# Design review: a minibinder for an archaeal ArnR1-like protein

The target is an ArnR1-like winged helix-turn-helix domain-containing protein from Archaea.

Target sequence: MLYKKKHDKVPYRSYNDLKRLVLYALMKLVKKAKGSCVTFTSKKIAITAGLPVQPILLTVIRDILDGLCDNKLILRYSKSSHGIKYMIVSTSPLWKYLKSLSDFQEVEVYKIEKIGEVAISTK

Starting binder sequence: NEEEEEEEEEEEEERMRRIRRRIIKRLFDKWAELEELKQEIKEEIEESSDEEEREELEEILEEIEKELEVLEELLNELEEWARFLEEEQ

Computed backbone of the complex, before any changes:
Amino acid sequence: MLYKKKHDKVPYRSYNDLKRLVLYALMKLVKKAKGSCVTFTSKKIAITAGLPVQPILLTVIRDILDGLCDNKLILRYSKSSHGIKYMIVSTSPLWKYLKSLSDFQEVEVYKIEKIGEVAISTK
Amino acid sequence: NEEEEEEEEEEEEERMRRIRRRIIKRLFDKWAELEELKQEIKEEIEESSDEEEREELEEILEEIEKELEVLEELLNELEEWARFLEEEQ
Repeated sequence: MLYKKKHDKVPYRSYNDLKRLVLYALMKLVKKAKGSCVTFTSKKIAITAGLPVQPILLTVIRDILDGLCDNKLILRYSKSSHGIKYMIVSTSPLWKYLKSLSDFQEVEVYKIEKIGEVAISTK
Repeated sequence: NEEEEEEEEEEEEERMRRIRRRIIKRLFDKWAELEELKQEIKEEIEESSDEEEREELEEILEEIEKELEVLEELLNELEEWARFLEEEQ
């Protein structure tokens, strides 16, 4: 008898859902950090978030990370055979926000957007 | 003056990035919707005992896969263009 698979609800039903997962992965990396900075690629983010390592997801994850760079919340650190390497430093307002969350608190996308607006305004 | 020109260039670049990001959001939302529909159609094909229904569903699936391919190409082009601009800086 053929087992009938239920259509699994993917955790990334929209760009905003994917962005939330990316930010959650970043929170995990920041909370584990022993120093004042953490480096990562889109692949590391996908793995940390429990996402499949699919080319289109990595592409959109890079766009999300690039948006954080545009808001000066993270930096582009280097380019390698594994893609662009990003970095977040402990002086970043994003680092401070993510570090402040409890283990059970959800990352609130609107707060990230607000933090980015302030960072751009002050230059 | 020089300072006003730099501010205008930064505002225009920021506007273009916001427009690009908005387009990427819409394309990905559509991509995710079509991926879900694709999986539903595949399940209907496997469950169907009617060959005419199955062929019709397979034609619909082919159209969805063509749309997914276009969306993926657009998303990759938009992201690659952003990377190209960053490398020039």

All structures and effects on binding described here are model predictions, not measurements.

## E4A/N76A/E79A

This candidate puts alanine at three binder positions. On helix 2, Asn76 hydrogen-bonds to target Thr59, and Glu79 forms a salt bridge with target Arg62 while lying near Asp66. Glu4 has no lasting contact.

Introduced into the starting design, the changes produce no net difference in predicted binding, so it remains the current lead. The pose shifts and both polar bonds disappear. Relief from repulsion by target Asp66 may offset their loss.

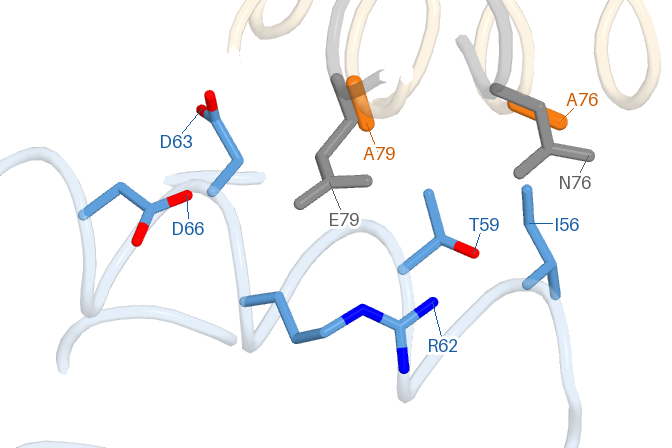
E79A and N76A near target Thr59, Arg62 and Asp66, with old side chains gray, new ones orange and target residues blue. Each close-up shows one of several predicted models, with close polar atoms joined by dashes; the text goes by what most predictions agree on, which may be fewer bonds.

## R21K/E72D/R83Y

Binder Arg21, on helix 1, forms salt bridges with target Asp63 and Asp70. On helix 2, Glu72 rests against target Ile56, and Arg83 against target Ile84.

The combination is predicted to be unfavorable for binding, and the model cannot place the binder reliably. Lysine may span the two aspartates less well than arginine, but any of the changes could be responsible.

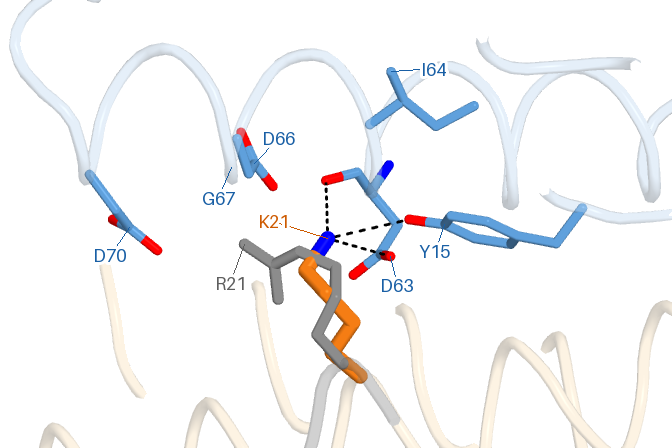
R21K beside target Asp63, Asp66 and Asp70.

## E10R/K25N/E43A

Along binder helix 1, Glu10 pairs with target Lys123, Lys25 lies against target Tyr15, and Glu43 grazes target Lys5.

The likely effect is that binding gets neither stronger nor weaker, and the lead stays. Binder Asn25 keeps the tyrosine contact, while Arg10 and Ala43 have no steady partner. The lost salt bridge probably contributes little.

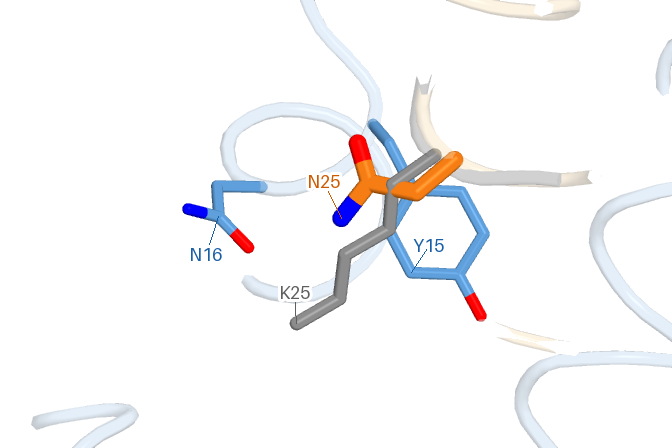
K25N beside target Tyr15 and Asn16.

## L75I/E86F

On binder helix 2, Leu75 touches target Ile56. Glu86 forms a salt bridge with target Arg76 but also sits near the target's acidic Asp70.

Introduced into the current lead, L75I/E86F produces a predicted gain in binding and is carried forward. Binder Ile75 keeps the hydrophobic contact, and Phe86 lies against target Arg76. An aromatic ring can engage arginine without repelling a nearby aspartate, which may explain the gain, though neither change is tested alone.

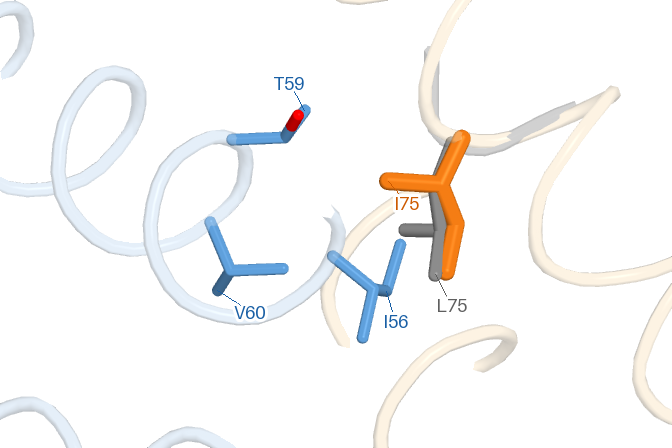
L75I beside target Ile56, Thr59 and Val60.

## A32I/Q39A/E87D

On binder helix 1, Ala32 touches target Arg13 and Gln39 brushes target His7, both loop residues. Near the binder's C-terminus, Glu87 pairs with target Lys79.

The set is neutral for predicted binding and is not kept. Binder Ile32 spreads across target Tyr12, Arg13 and Ser14, and binder Asp87 preserves the salt bridge. However, binder Phe28 and Trp31 give up contacts with that loop, so packing may simply be redistributed.

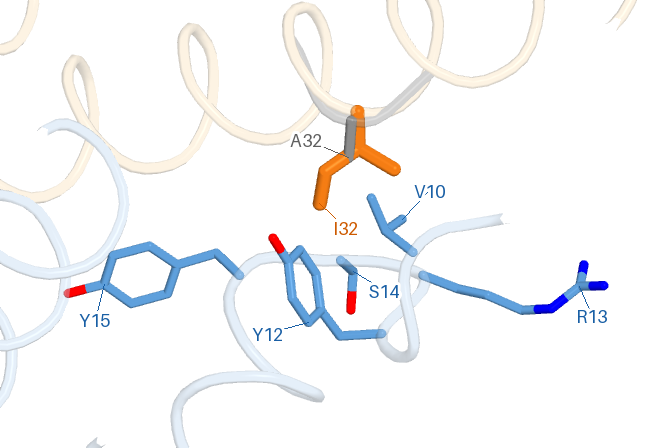
A32I beside target Tyr12, Arg13 and Ser14.

## A32Y/E79H

Rings replace binder Ala32, next to target Arg13, and binder Glu79, the partner of target Arg62.

Binding is expected to get weaker. Binder Tyr32 hydrogen-bonds to the backbone of target Tyr12, and binder His79 to target Asp63. These bonds may not repay the loss of two salt bridges, one to target Arg62 and the other from binder Arg20 to target Asp63.

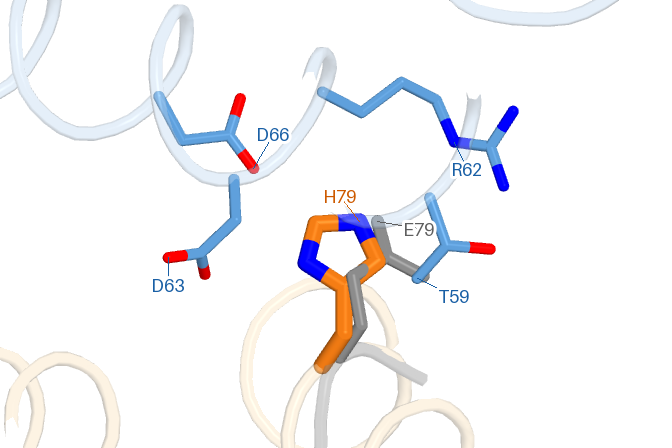
E79H among target Thr59, Arg62, Asp63 and Asp66.

## E40L/E87N

Two binder acids are replaced: Glu40, which only skims target His7, and Glu87, which pairs with target Lys79.

In the current lead, E40L/E87N produces no net change in modelled binding and is set aside. Binder Leu40 finds no stable partner, and Asn87 touches target Lys79 without a salt bridge, suggesting that this charge pair is dispensable.

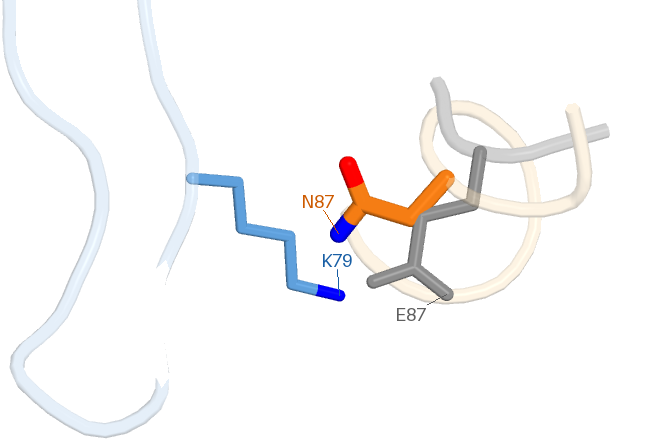
E87N beside target Lys79.

## I75T/R83E

On helix 2, binder Ile75 sits against target Ile56, while binder Arg83 lies near the like-charged target Arg62.

The pair is predicted to be strongly unfavorable for binding, and no dependable pose emerges. The smaller, polar threonine may cover target Ile56 poorly. The charge reversal looks helpful on paper, but its effect cannot be separated.

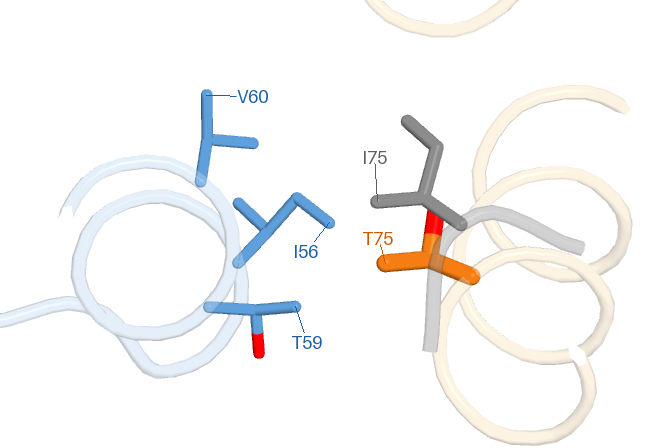
I75T laid onto the earlier design's pose, near target Ile56, Thr59 and Val60.

## W31Y/A32E/N76A

Binder Trp31 spans target Tyr12 and Ile56. Its neighbor Ala32 touches target Arg13, and binder Asn76 hydrogen-bonds to target Thr59.

The likely effect is much weaker binding, with no trustworthy model of the complex. N76A also appears in an earlier neutral candidate, so suspicion falls on shrinking the tryptophan or placing a charge beside it.

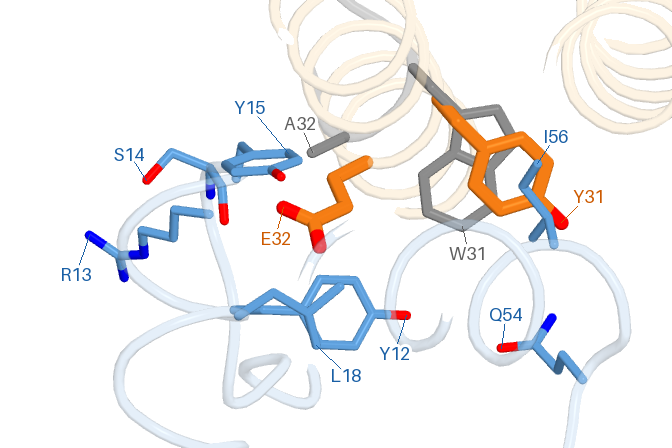
W31Y and A32E laid onto the earlier design's pose, near target Tyr12, Arg13 and Ile56.

## I24K/E46D/R83K

Binder Ile24, on helix 1, rests against target Asp63. Binder Glu46 has no steady contact, and Arg83 is near target Arg62.

Introduced into the current lead, these changes produce a large predicted loss in binding and leave the pose uncertain. Two of them conserve charge, making I24K the likeliest cause. That position may need compact, nonpolar packing despite the neighboring acid.

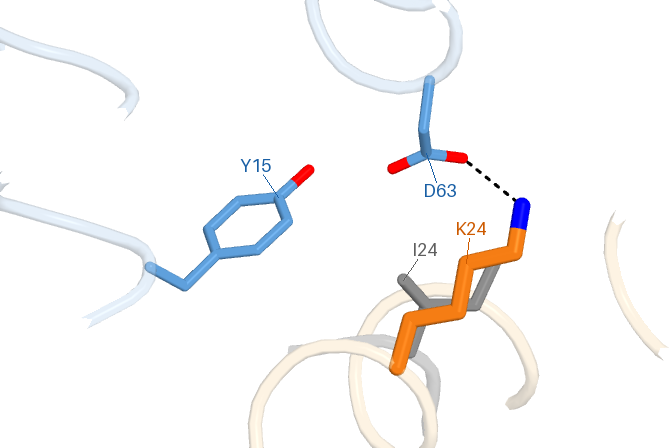
I24K beside target Tyr15 and Asp63.

## R21H/K25E/E36N

All three changes fall on binder helix 1, where Arg21 bridges target Asp63 and Asp70, Lys25 touches target Tyr15, and Glu36 grazes target His7.

The set is favorable for predicted binding and becomes the current lead. Binder His21 hydrogen-bonds to both aspartates and fits against target Asp66 and Gly67. Binder Glu25 keeps the tyrosine contact, while Asn36 lightly meets the target's N-terminal loop. The histidine's close fit may help, but its share is not isolated.

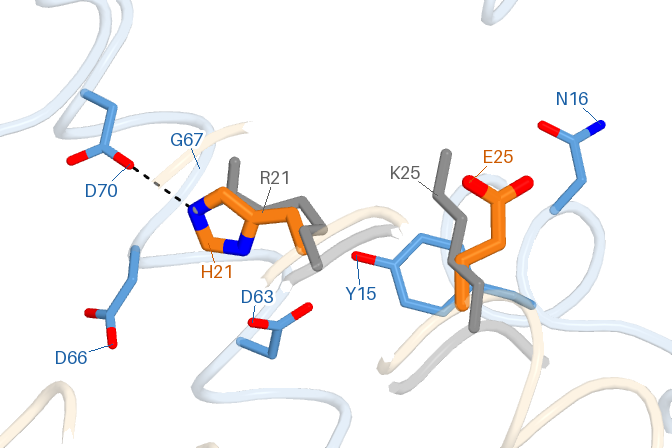
R21H and K25E near target Tyr15, Asp63, Gly67 and Asp70.

## R17K/E25H/F28D

Binder Arg17 pairs with target Asp70, and binder Glu25 touches target Tyr15. One turn along, Phe28 nestles among target Tyr12, Ser14, Tyr15, Leu18, Leu57 and Val60.

Binding is expected to get far weaker, and the binder has no reliable placement. F28D is the probable cause, since it removes a large ring and puts a charge into a mostly hydrophobic pocket.

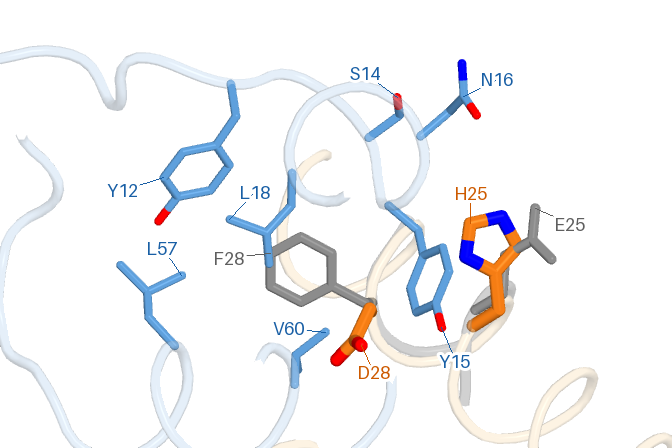
F28D and E25H laid onto the earlier design's pose, near target Tyr15, Leu18, Leu57 and Val60.

## I24H/D29A/E79A

Binder Ile24 touches target Asp63, binder Asp29 hydrogen-bonds to the backbone of target Tyr15, and binder Glu79 pairs with target Arg62.

In the current lead, the changes produce a large loss in computed binding, with no convincing pose. E79A is tolerated in an earlier combination, which points toward disrupted packing at position 24 or the missing backbone bond.

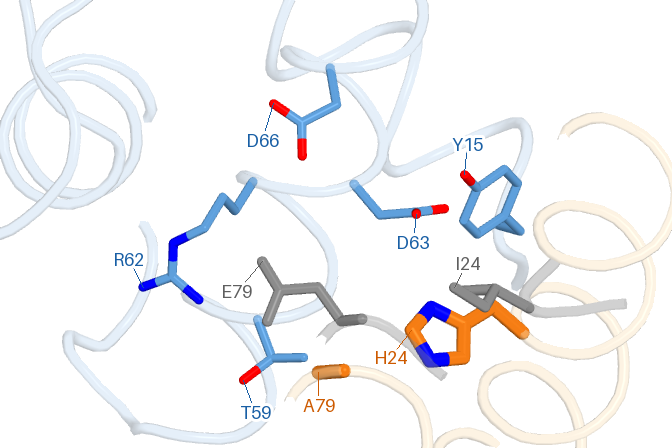
E79A and I24H near target Tyr15, Arg62 and Asp63.

## H21R/E46Q/E79Y

Binder His21, bonded to target Asp63 and Asp70, reverts to arginine. Also replaced are binder Glu46, bonded to target His7, and Glu79, paired with target Arg62.

The combination is predicted to be neutral for binding, and the lead is unchanged. Binder Arg21 pairs with target Asp70, Tyr79 hydrogen-bonds to target Asp66, and Gln46 loses contact. New salt bridges from binder Arg20 and Glu43 may help balance the losses. Histidine is apparently not essential here.

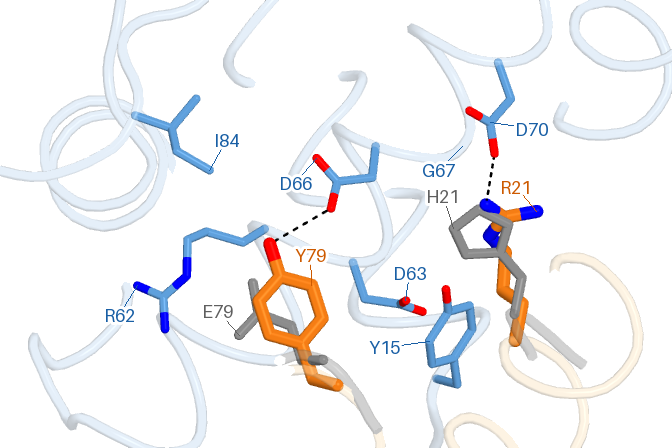
E79Y and H21R near target Arg62, Asp63, Asp66 and Asp70.

## H21Y/E40Y/F86Y

Tyrosine replaces three binder residues: His21 between target Asp63 and Asp70, Glu40 at the fringe of target Lys9, and Phe86 on target Arg76.

The likely effect is that binding gets weaker. Binder Tyr21 hydrogen-bonds only to target Asp70, Tyr40 has no lasting partner, and Tyr86 stays on the arginine. The larger ring at position 21 may fit less well, though the contacts do not settle the cause.

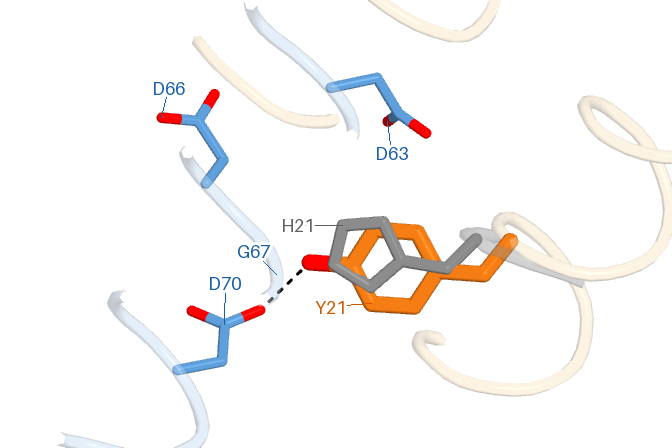
H21Y beside target Asp63, Gly67 and Asp70.

## E25I/F28Y/E79K

Binder Glu25 lies on target Tyr15, binder Phe28 fills the hydrophobic pocket, and binder Glu79 pairs with target Arg62.

Introduced into the current lead, the set produces a large predicted loss in binding. Binder Tyr28 stays in the pocket and bonds to the backbone of target Arg13, but Lys79 cannot keep the salt bridge, and binder His21 trades its packing around target Gly67 for target Tyr15. Accommodating the hydroxyl or the reversed charge may disturb the wider interface.

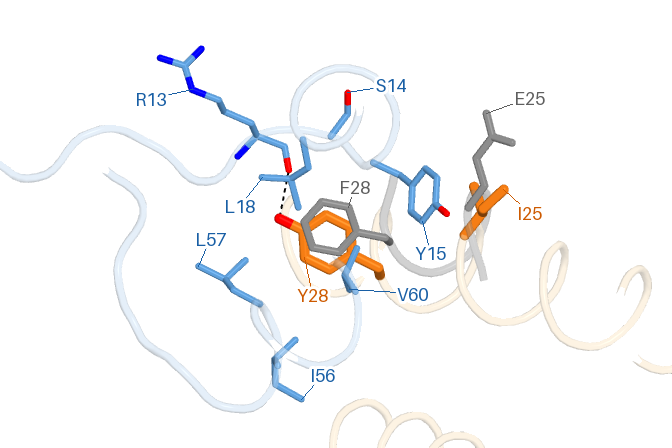
F28Y and E25I among target Arg13, Tyr15, Leu18 and Val60.

## A32I/E43N/E47D

On binder helix 1, Ala32 touches target Arg13, Glu43 skims target Lys5 and His7, and Glu47 has no steady contact.

The set is predicted to be favorable for binding and is carried forward. Binder Ile32 covers target Tyr12, Arg13 and Ser14, while binder Asn43 and Asn36 hydrogen-bond to the target backbone at His7 and Val10, respectively. Since A32I also occurs in a neutral candidate, the gain may depend on this broader hold on the loop.

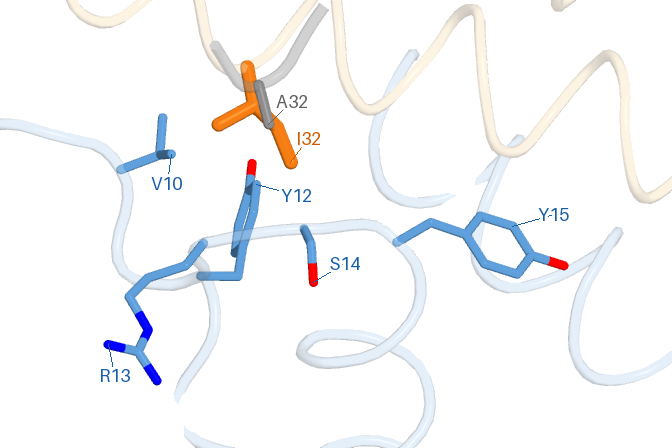
A32I beside target Val10, Tyr12, Arg13 and Ser14.

## R20E/E79D

Binder Arg20 has no stable contact in the current lead, while Glu79 still pairs with target Arg62.

Binding is expected to get weaker. The shorter binder Asp79 loses the salt bridge and sits near target Asp63 and Asp66. Binder Glu20 makes no steady contact, but may add repulsion from the same acidic patch.

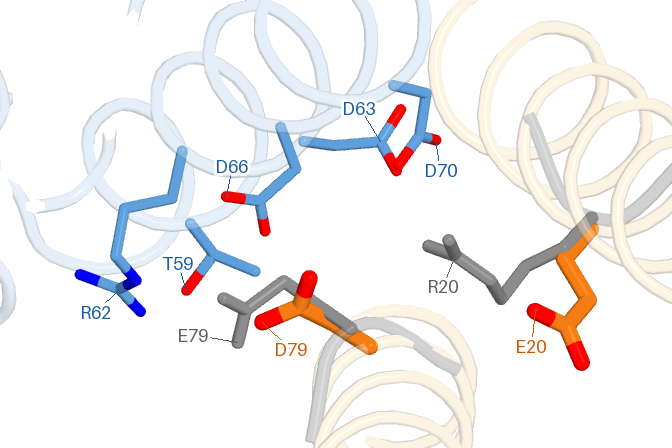
E79D and R20E near target Arg62, Asp63, Asp66 and Asp70.

## Q39A/E87D

Binder Gln39 now hydrogen-bonds to target His7 and touches target Asp8. Binder Glu87 pairs with target Lys79.

In the current lead, Q39A/E87D produces no net change in predicted binding and is not adopted. Binder Ala39 still touches the histidine and Asp87 keeps the salt bridge, so the glutamine's hydrogen bond seems to matter little.

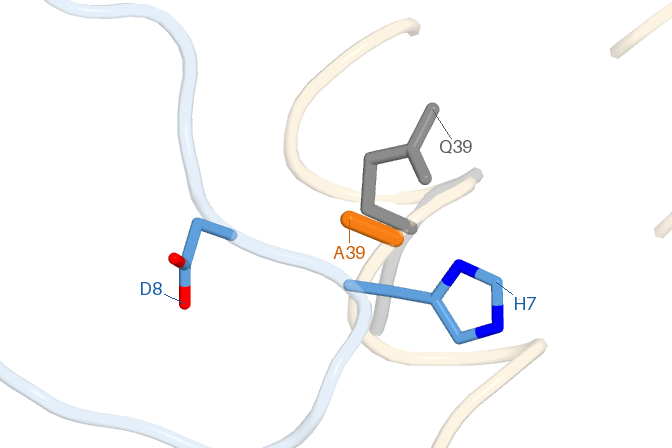
Q39A beside target His7 and Asp8.

## The resulting design

The best design overall combines L75I/E86F, R21H/K25E/E36N and A32I/E43N/E47D. It is predicted to bind far better than the starting binder, with a confidently modelled interface.

Final binder sequence: NEEEEEEEEEEEEERMRRIRHRIIERLFDKWIELENLKQEIKNEIEDSSDEEEREELEEILEEIEKELEVLEELINELEEWARFLFEEQ

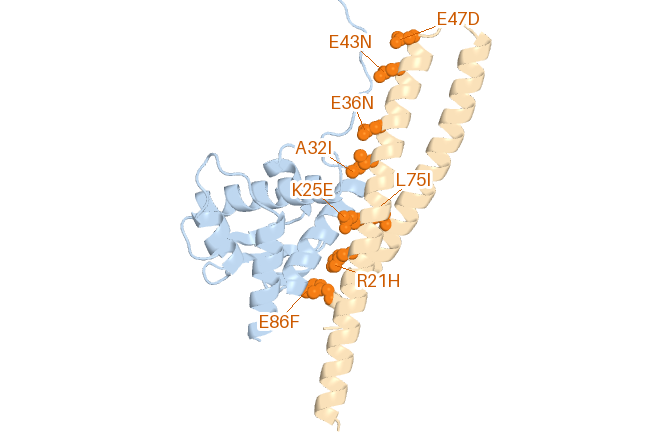
The final complex, with the target pale blue, the binder pale orange and side chains that differ from the start as orange spheres.

## What the predictions favor for this target

Because every candidate combines changes, preferences at single positions are inferences. The predictions favor a hydrophobic center on the binder: Phe28 in the pocket around target Tyr15, Leu18 and Val60, Trp31 and Ile75 on target Ile56, and Ile24 alongside. Every candidate that puts a more polar residue at one of these positions fares far worse.

Along the target's N-terminal loop, they favor binder Ile32 for packing, together with short polar side chains that reach the backbone, as Asp29, Asn36 and Asn43 do. Opposite target Asp63 and Asp70, histidine or arginine suits binder position 21, with Arg17 nearby. Phenylalanine at binder position 86 suits target Arg76.

Binder positions 10, 39 and 87 appear permissive, and position 79 accepts glutamate, alanine or tyrosine in the combinations tried. The predictions argue against aspartate, lysine or histidine at 79, further negative charge facing the target's acidic helix, and above all any loss of hydrophobic character at the center, even in exchange for a new hydrogen bond.